# Antibody swaps against a multi-ubiquitin domain-containing protein

The target was a multi-ubiquitin domain-containing protein from Actinomycetes: MSAIHTSADIDDPSGRHPGEQRTEFVFDVDGTTYEHNHPTITGAEIMAIAGISSSNGLIQILPDGTRKTIAPDETVHLVPGAQFKRRPRFKRG

The starting antibody Fv had heavy (HC) and light (LC) chains, each numbered sequentially: VH: EVQLLESGGGLVQPGGSLRLSCAVSGITLSKYIMNWVRQAPGKGLEWIGIIFEHGLTFYATWAKGRFTISRDNSKNTVYLQMNSLRAEDTAVYYCARNFKGLSSIFVFDLWGQGTLVTVSS VL: DIQMTQSPSSVSASVGDRVTITCQSSPSIDDDELSWYQQKPGKAPKLLIYEADTLQSGVPSRFSGSGSGTDFTLTISSLQPEDFATYYCGGDHDNPPQMTFGGGTKVEIK

This is the structural model for those sequences.
Amino acid sequence: MSAIHTSADIDDPSGRHPGEQRTEFVFDVDGTTYEHNHPTITGAEIMAIAGISSSNGLIQILPDGTRKTIAPDETVHLVPGAQFKRRPRFKRG
Amino acid sequence: EVQLLESGGGLVQPGGSLRLSCAVSGITLSKYIMNWVRQAPGKGLEWIGIIFEHGLTFYATWAKGRFTISRDNSKNTVYLQMNSLRAEDTAVYYCARNFKGLSSIFVFDLWGQGTLVTVSS
Amino acid sequence: DIQMTQSPSSVSASVGDRVTITCQSSPSIDDDELSWYQQKPGKAPKLLIYEADTLQSGVPSRFSGSGSGTDFTLTISSLQPEDFATYYCGGDHDNPPQMTFGGGTKVEIK
Repeated sequence: MSAIHTSADIDDPSGRHPGEQRTEFVFDVDGTTYEHNHPTITGAEIMAIAGISSSNGLIQILPDGTRKTIAPDETVHLVPGAQFKRRPRFKRG
Repeated sequence: EVQLLESGGGLVQPGGSLRLSCAVSGITLSKYIMNWVRQAPGKGLEWIGIIFEHGLTFYATWAKGRFTISRDNSKNTVYLQMNSLRAEDTAVYYCARNFKGLSSIFVFDLWGQGTLVTVSS
Repeated sequence: DIQMTQSPSSVSASVGDRVTITCQSSPSIDDDELSWYQQKPGKAPKLLIYEADTLQSGVPSRFSGSGSGTDFTLTISSLQPEDFATYYCGGDHDNPPQMTFGGGTKVEIK
């Protein structure tokens, strides 16, 4: 086992050390799969990655089928099968 | 007391590079979205780019390719790497904190004092 | 790209005057995407108003914001000596994330 870490950890706040097992976290937004390099993500980050306006809003589809609105500053833990949708648009006033 | 303090400005020749730092104290940087904004002497404010809590970045069209924002949450510091500098990049450079909890990610409730970058032969 | 057209570019006014500054966005933006900043010479900008009409903590009530869509207004109901400064609107869009400041309005003593 090597305990040696390289400069990538110091200079790459989003990255991995060379030689470490890369852990990719996945989530689905409106049927498209995205990757993320951290076990947590905020609503604002999901919307920016997926190209969703914050005025539209974001919903998580939970395993039991319930829908949860995700606030922009809300932290979400990426578990396997994490699934999101842009908030449905109806007639708007 | 919460403070943002920019540093690393100075005189640089055209074509040169500089790395600016924004040291954050009094809060935990990892909980905040951060932005860089500049202001040329006698001119208005100009947004450069944004960095999210986990390192996702977006840039103004004119900055993309030459400017890179990064963060080191363990050092409570945000960086702006500027390459291929030109005379029109002469400006005061500010870091700014996003107002946490709003739907907008571009409301800046705290600004640093700025650091002057002068690009001149 | 968002364009923010701010007017007037300057205004001369006396203490006690009502001052009105406008910003026009192209394209239209949501109310929660418009903010106003004050900047004094040699100082960093200071947030005055966010979400078009919400006053930041510590900002005097003589400042107010209004408007929606493409047209937004900052009003100073009774100008004070400390209000002589340059004012900027900021308009943002988050698909993709981008932000634009208006060109600024310098409020000067008459």

Every structure and every effect of a swap described here was predicted by computation, not measured.

## The second HC loop and the LC loops

The mutant carrying HC leucine 56 to lysine had a far looser predicted grip than the starting design, the first baseline. Leu56, in CDR-H2, had lightly touched Glu45, Ala48 and Ile49 on a target helix. Lysine might have paired with that glutamate, but the mutant could not be placed reliably on the target. The nonpolar alanine and isoleucine probably suited leucine better.

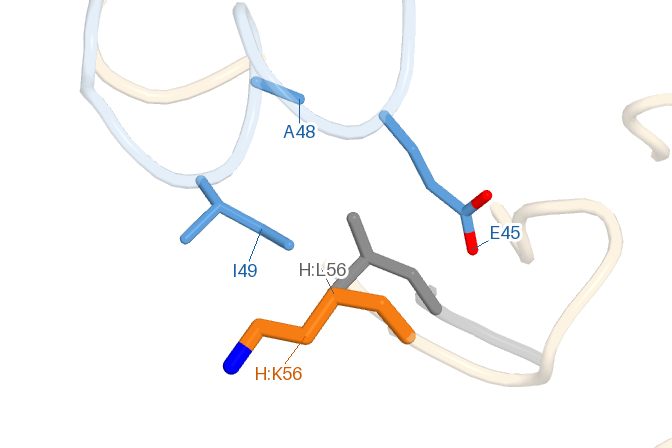
HC leucine 56 to lysine, with the old side chain in gray, the new one in orange, and target Glu45, Ala48 and Ile49 in blue. Only one of the repeated predictions is pictured each time, with dashes for its possible hydrogen bonds; some don't hold up in repeat predictions, and the text doesn't count them.

When LC aspartate 94 was changed to glutamate, predicted affinity fell. Asp94, in CDR-L3, had rested against target Ser53 and Ser54, hydrogen bonding to both and to the latter's backbone. The mutant's contacts were uncertain. Glutamate kept the charge but added a methylene group, which pointed to length as the problem.

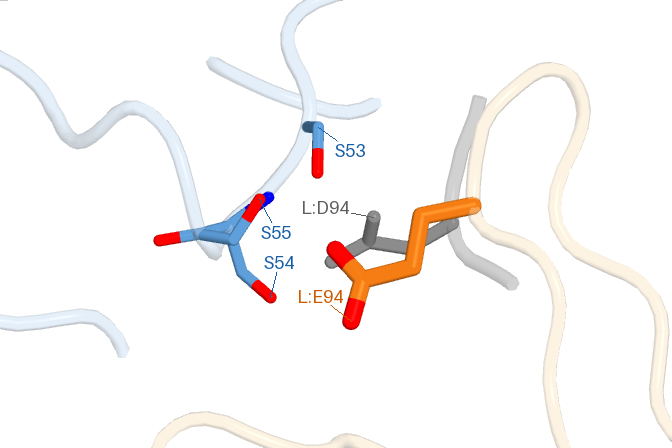
LC aspartate 94 to glutamate, overlaid on the baseline pose beside target Ser53, Ser54 and Ser55.

HC phenylalanine 52 to glycine, set against the baseline, left the baseline far ahead in predicted binding. The CDR-H2 ring had lain across Ala44, Glu45 and Ala48 of the target helix, and no dependable arrangement emerged without it. Small alanines leave room for a broad ring to lie close to a helix, so glycine likely left that surface uncovered.

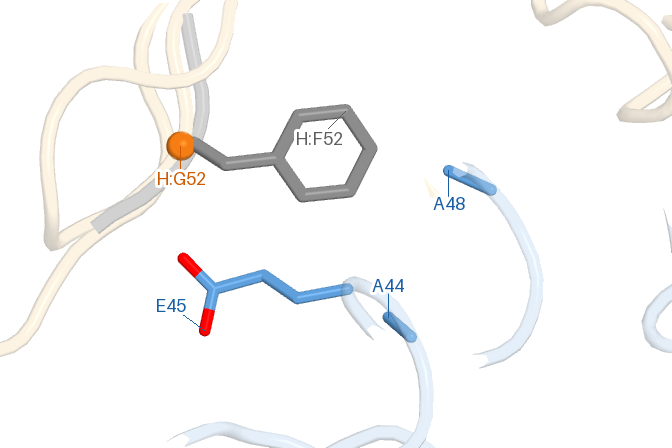
HC phenylalanine 52 to glycine, overlaid on the baseline pose beside target Ala44, Glu45 and Ala48.

With LC aspartate 30 changed to threonine, the modelled grip was much looser. Asp30, in CDR-L1, had hydrogen bonded to target Ser55, while the mutant's position was unresolved. Threonine can also form hydrogen bonds, but its neutral, branched side chain may have lacked the necessary reach or charge.

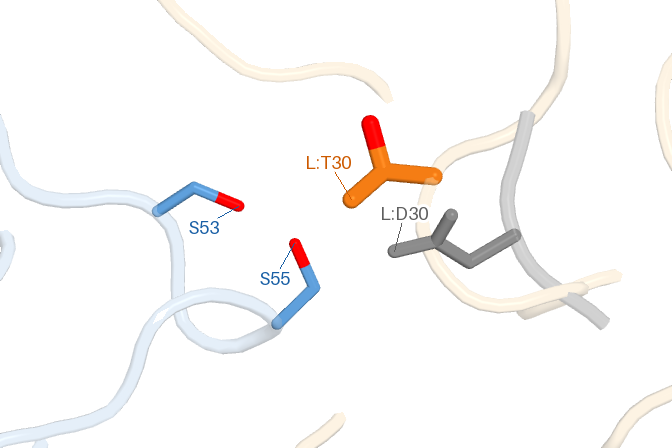
LC aspartate 30 to threonine, overlaid on the baseline pose beside target Ser53 and Ser55.

## The HC loops near target Pro72 and Thr42

Changing HC serine 103 to aspartate lowered the expected affinity. Ser103, in CDR-H3, had only grazed target Ser54 and Pro72, and the aspartate's contacts could not be established. A carboxylate is costlier to strip of water than a hydroxyl, and it may have found no partner to repay that cost.

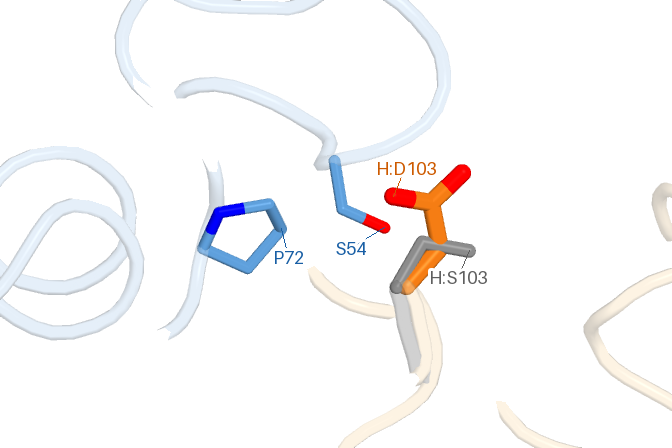
HC serine 103 to aspartate, overlaid on the baseline pose beside target Ser54 and Pro72.

Between HC glutamate 53 to tyrosine and the baseline, computed binding strongly favored the baseline. Glu53, in CDR-H2, had leaned on target Thr42, close to the like charge of target Glu45. Tyrosine removed that possible repulsion, yet yielded no trustworthy complex. The ring may have been too bulky, or the acid more useful than it looked.

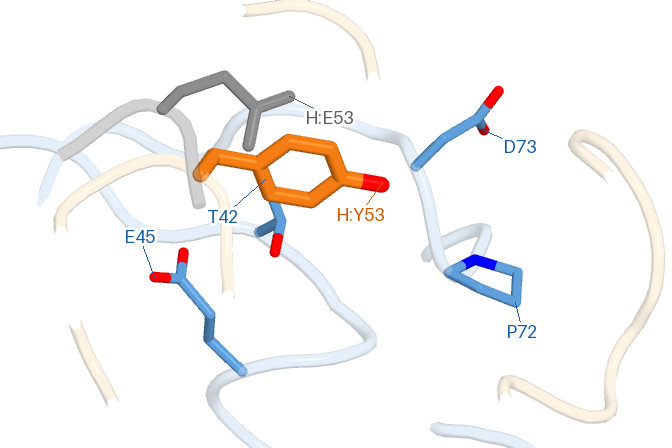
HC glutamate 53 to tyrosine, with target Thr42, Glu45, Pro72 and Asp73.

The HC glutamate 53 to leucine mutant was predicted to hold the target far more loosely than the baseline. Whether leucine kept the contact with target Thr42 was unclear. Since it was smaller than tyrosine, ring bulk alone could not explain both results. Together they suggested a need for glutamate's charge or flexibility.

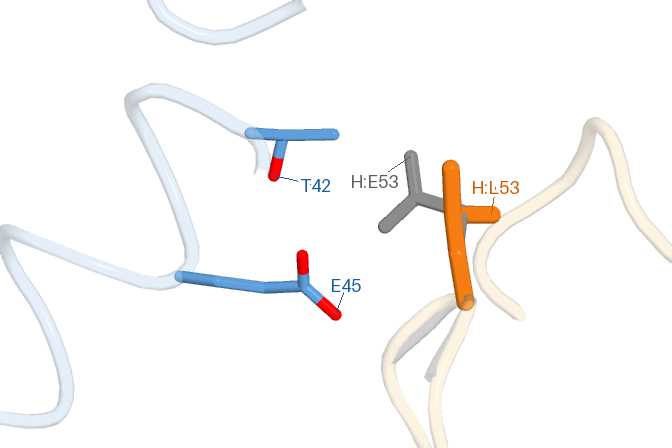
HC glutamate 53 to leucine, overlaid on the baseline pose beside target Thr42 and Glu45.

## The target's serine stretch and neighboring helix

When LC glutamate 33 was changed to leucine, computed affinity dropped sharply. Glu33, in CDR-L1, had made only glancing contact with target Ser53, and the mutant had no well-defined placement. Leucine may have been ill suited to polar surroundings, but so faint a contact did not explain so large a loss.

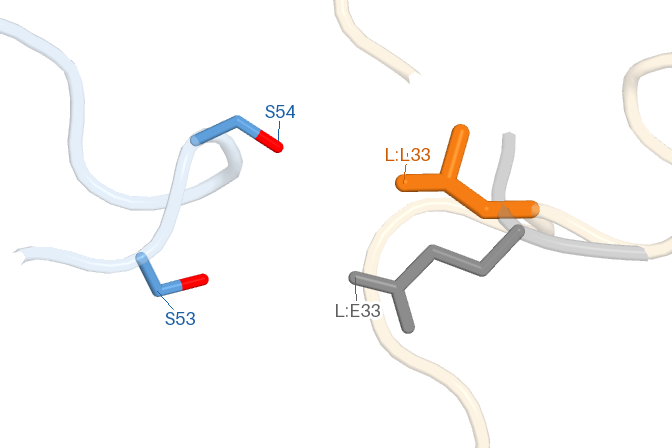
LC glutamate 33 to leucine, overlaid on the baseline pose beside target Ser53 and Ser54.

HC phenylalanine 52 to leucine trailed the baseline by a wide margin in predicted binding. The ring's fit over target Ala44, Glu45 and Ala48 gave way to an uncertain arrangement. Unlike glycine, leucine offered a hydrophobic side chain, so the position seemed to need phenylalanine's flat shape or size as well.

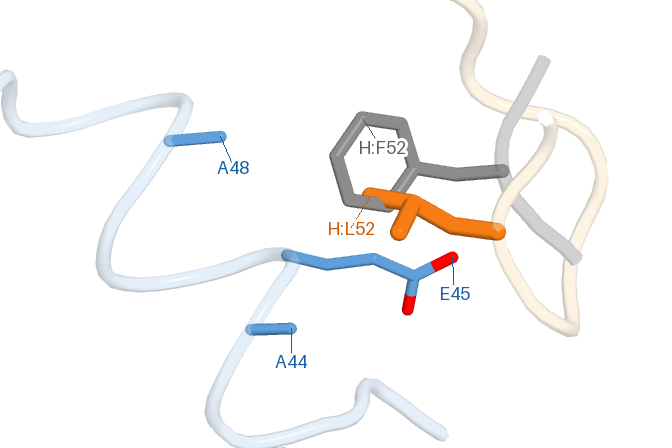
HC phenylalanine 52 to leucine, with target Ala44, Glu45 and Ala48.

The LC aspartate 94 to serine mutant had a far tighter predicted grip and became the baseline. Like aspartate, serine rested against target Ser53 and hydrogen bonded to the side chain and backbone of target Ser54. It gave up the hydrogen bond to the former and close packing with the latter, so the gain came without added contacts here. Serine, aspartate and glutamate fared progressively worse with length, suggesting that a small polar group fitted best. Shedding the charge may also have helped.

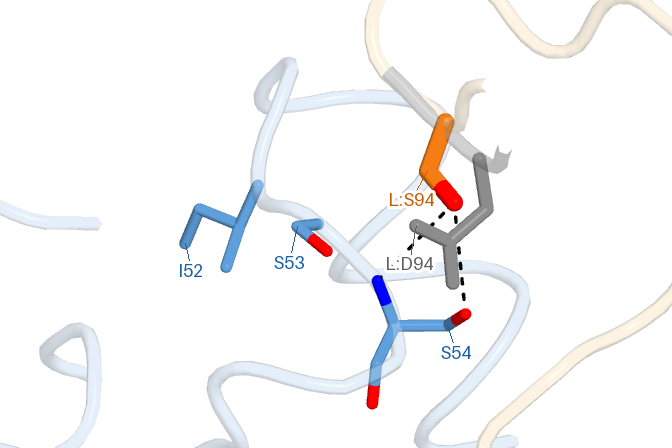
LC aspartate 94 to serine, with target Ile52, Ser53 and Ser54.

## The loops around target Ala44, Glu45 and Ala48

Putting LC proline 97 to valine into the baseline, which now carried LC Ser94, greatly reduced predicted affinity. Pro97, in CDR-L3, had just brushed target Ala48, and valine's contacts could not be assigned. Proline restricts the backbone, so it may have mattered mainly by shaping the loop that presented LC Ser94.

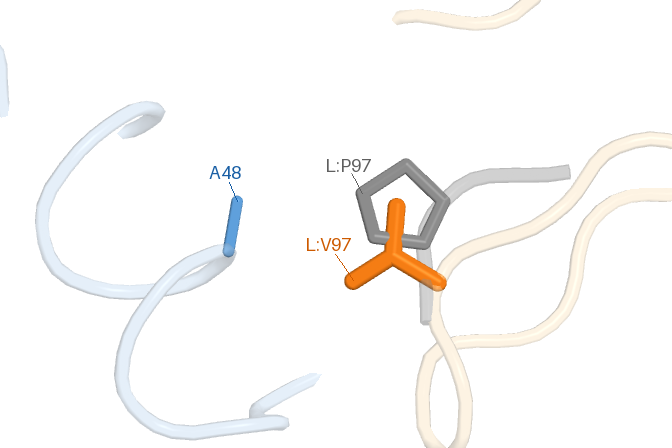
LC proline 97 to valine, with target Ala48.

HC phenylalanine 52 to leucine, retried on this baseline, came out far behind it in modelled binding. Again, no credible fit replaced the ring's contact with target Ala44, Glu45 and Ala48. The improved LC loop apparently could not compensate for losing the ring.

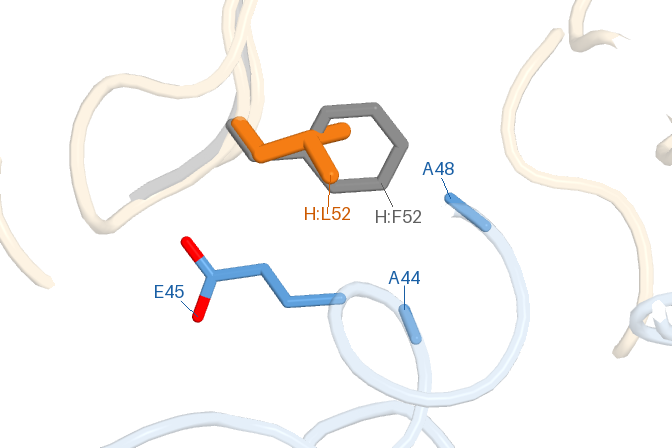
HC phenylalanine 52 to leucine, overlaid on the baseline pose beside target Ala44, Glu45 and Ala48.

With HC isoleucine 105 changed to threonine, the expected grip was far looser. Ile105, in CDR-H3, had skimmed target Ala44 and Ser54, whereas the mutant's position remained in doubt. Threonine kept the branching but was smaller and more polar. Hydrophobic bulk may have supported the loop, though the light contacts did not establish this.

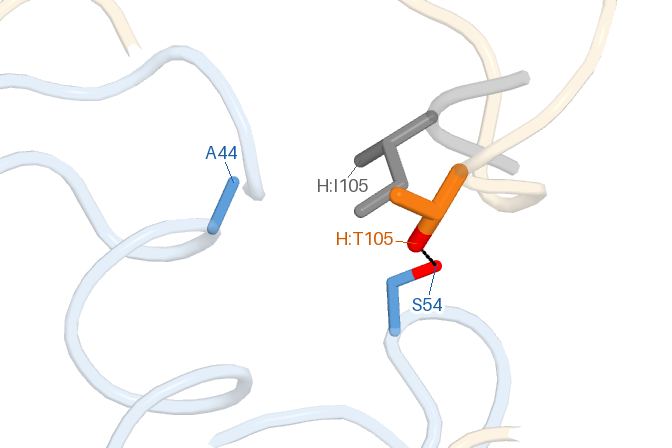
HC isoleucine 105 to threonine, with target Ala44 and Ser54.

When HC glycine 55 was changed to aspartate, predicted affinity rose, and the swap joined LC Ser94 in the baseline. Before and after, this CDR-H2 position made only marginal contact with target Glu45. That did not explain the gain, especially with two acids now near each other. Aspartate is common in turns and may have steadied the loop.

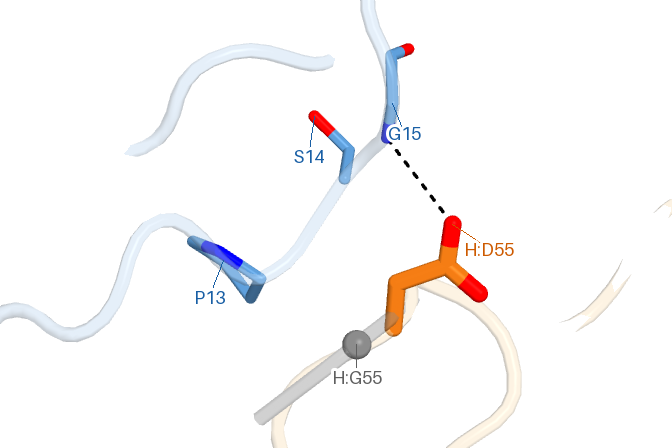
HC glycine 55 to aspartate, with target Pro13, Ser14 and Gly15.

HC phenylalanine 52 to arginine, compared with the updated baseline, was at a large disadvantage in predicted binding. Arginine could in principle have paired with target Glu45, but no reliable complex emerged. As with glycine and leucine, the likely cost was losing the ring that covered target Ala44, Glu45 and Ala48.

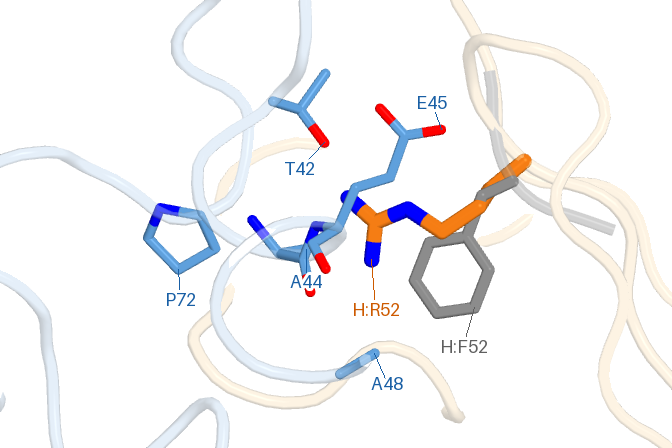
HC phenylalanine 52 to arginine, overlaid on the baseline pose beside target Thr42, Ala44, Glu45, Ala48 and Pro72.

## The whole interface

The best design combined LC aspartate 94 to serine with HC glycine 55 to aspartate, and its predicted binding was far better than the starting design's: VH: EVQLLESGGGLVQPGGSLRLSCAVSGITLSKYIMNWVRQAPGKGLEWIGIIFEHDLTFYATWAKGRFTISRDNSKNTVYLQMNSLRAEDTAVYYCARNFKGLSSIFVFDLWGQGTLVTVSS VL: DIQMTQSPSSVSASVGDRVTITCQSSPSIDDDELSWYQQKPGKAPKLLIYEADTLQSGVPSRFSGSGSGTDFTLTISSLQPEDFATYYCGGDHSNPPQMTFGGGTKVEIK

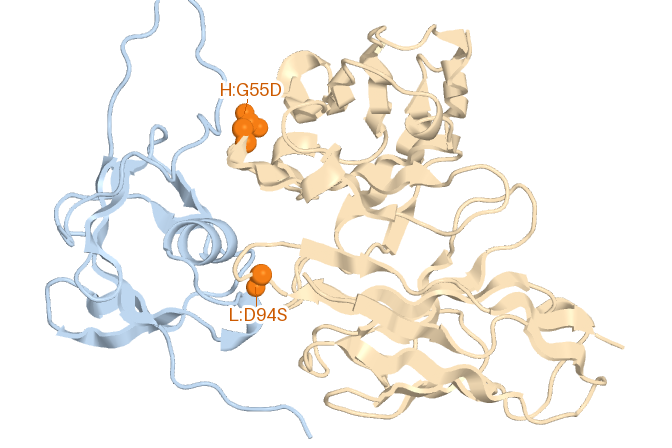
The final complex, with the target in pale blue, the binder in pale orange, and LC Ser94 and HC Asp55 as orange spheres.

In this confidently modelled interface, HC Phe52 covered the target helix, HC Leu56 met target Ile49, and HC Phe58 and LC Pro97 met target Ala48. HC His54 nestled among target His36, His38, Thr40, Ile41 and Glu45, hydrogen bonding to that threonine and glutamate.

Along the serine stretch, LC Ser94 and the backbone of HC Ser103 hydrogen bonded to target Ser54. LC Asp30 bonded to target Ser55 and formed a salt bridge with target Arg89. Elsewhere, LC Asn95 bonded to the backbone of target Gly51, and HC Lys100 lay against target Asp73. HC His54, Phe58 and Lys100 and LC Asn95 were never swapped, so their importance was inferred from structure alone.

Against the target helix, the predictions favored an aromatic ring at HC 52, with leucine at HC 56, isoleucine at HC 105 and proline at LC 97 nearby. Facing the target serines, they favored small, neutral hydroxyl side chains at LC 94 and HC 103, and acids at LC 30 and LC 33. They also preferred acids at HC 53 and HC 55, despite nearby target Glu45. They argued against lengthening the side chain at LC 94, trading nonpolar helix contacts for positive charges, and treating a lightly touching residue as free to change.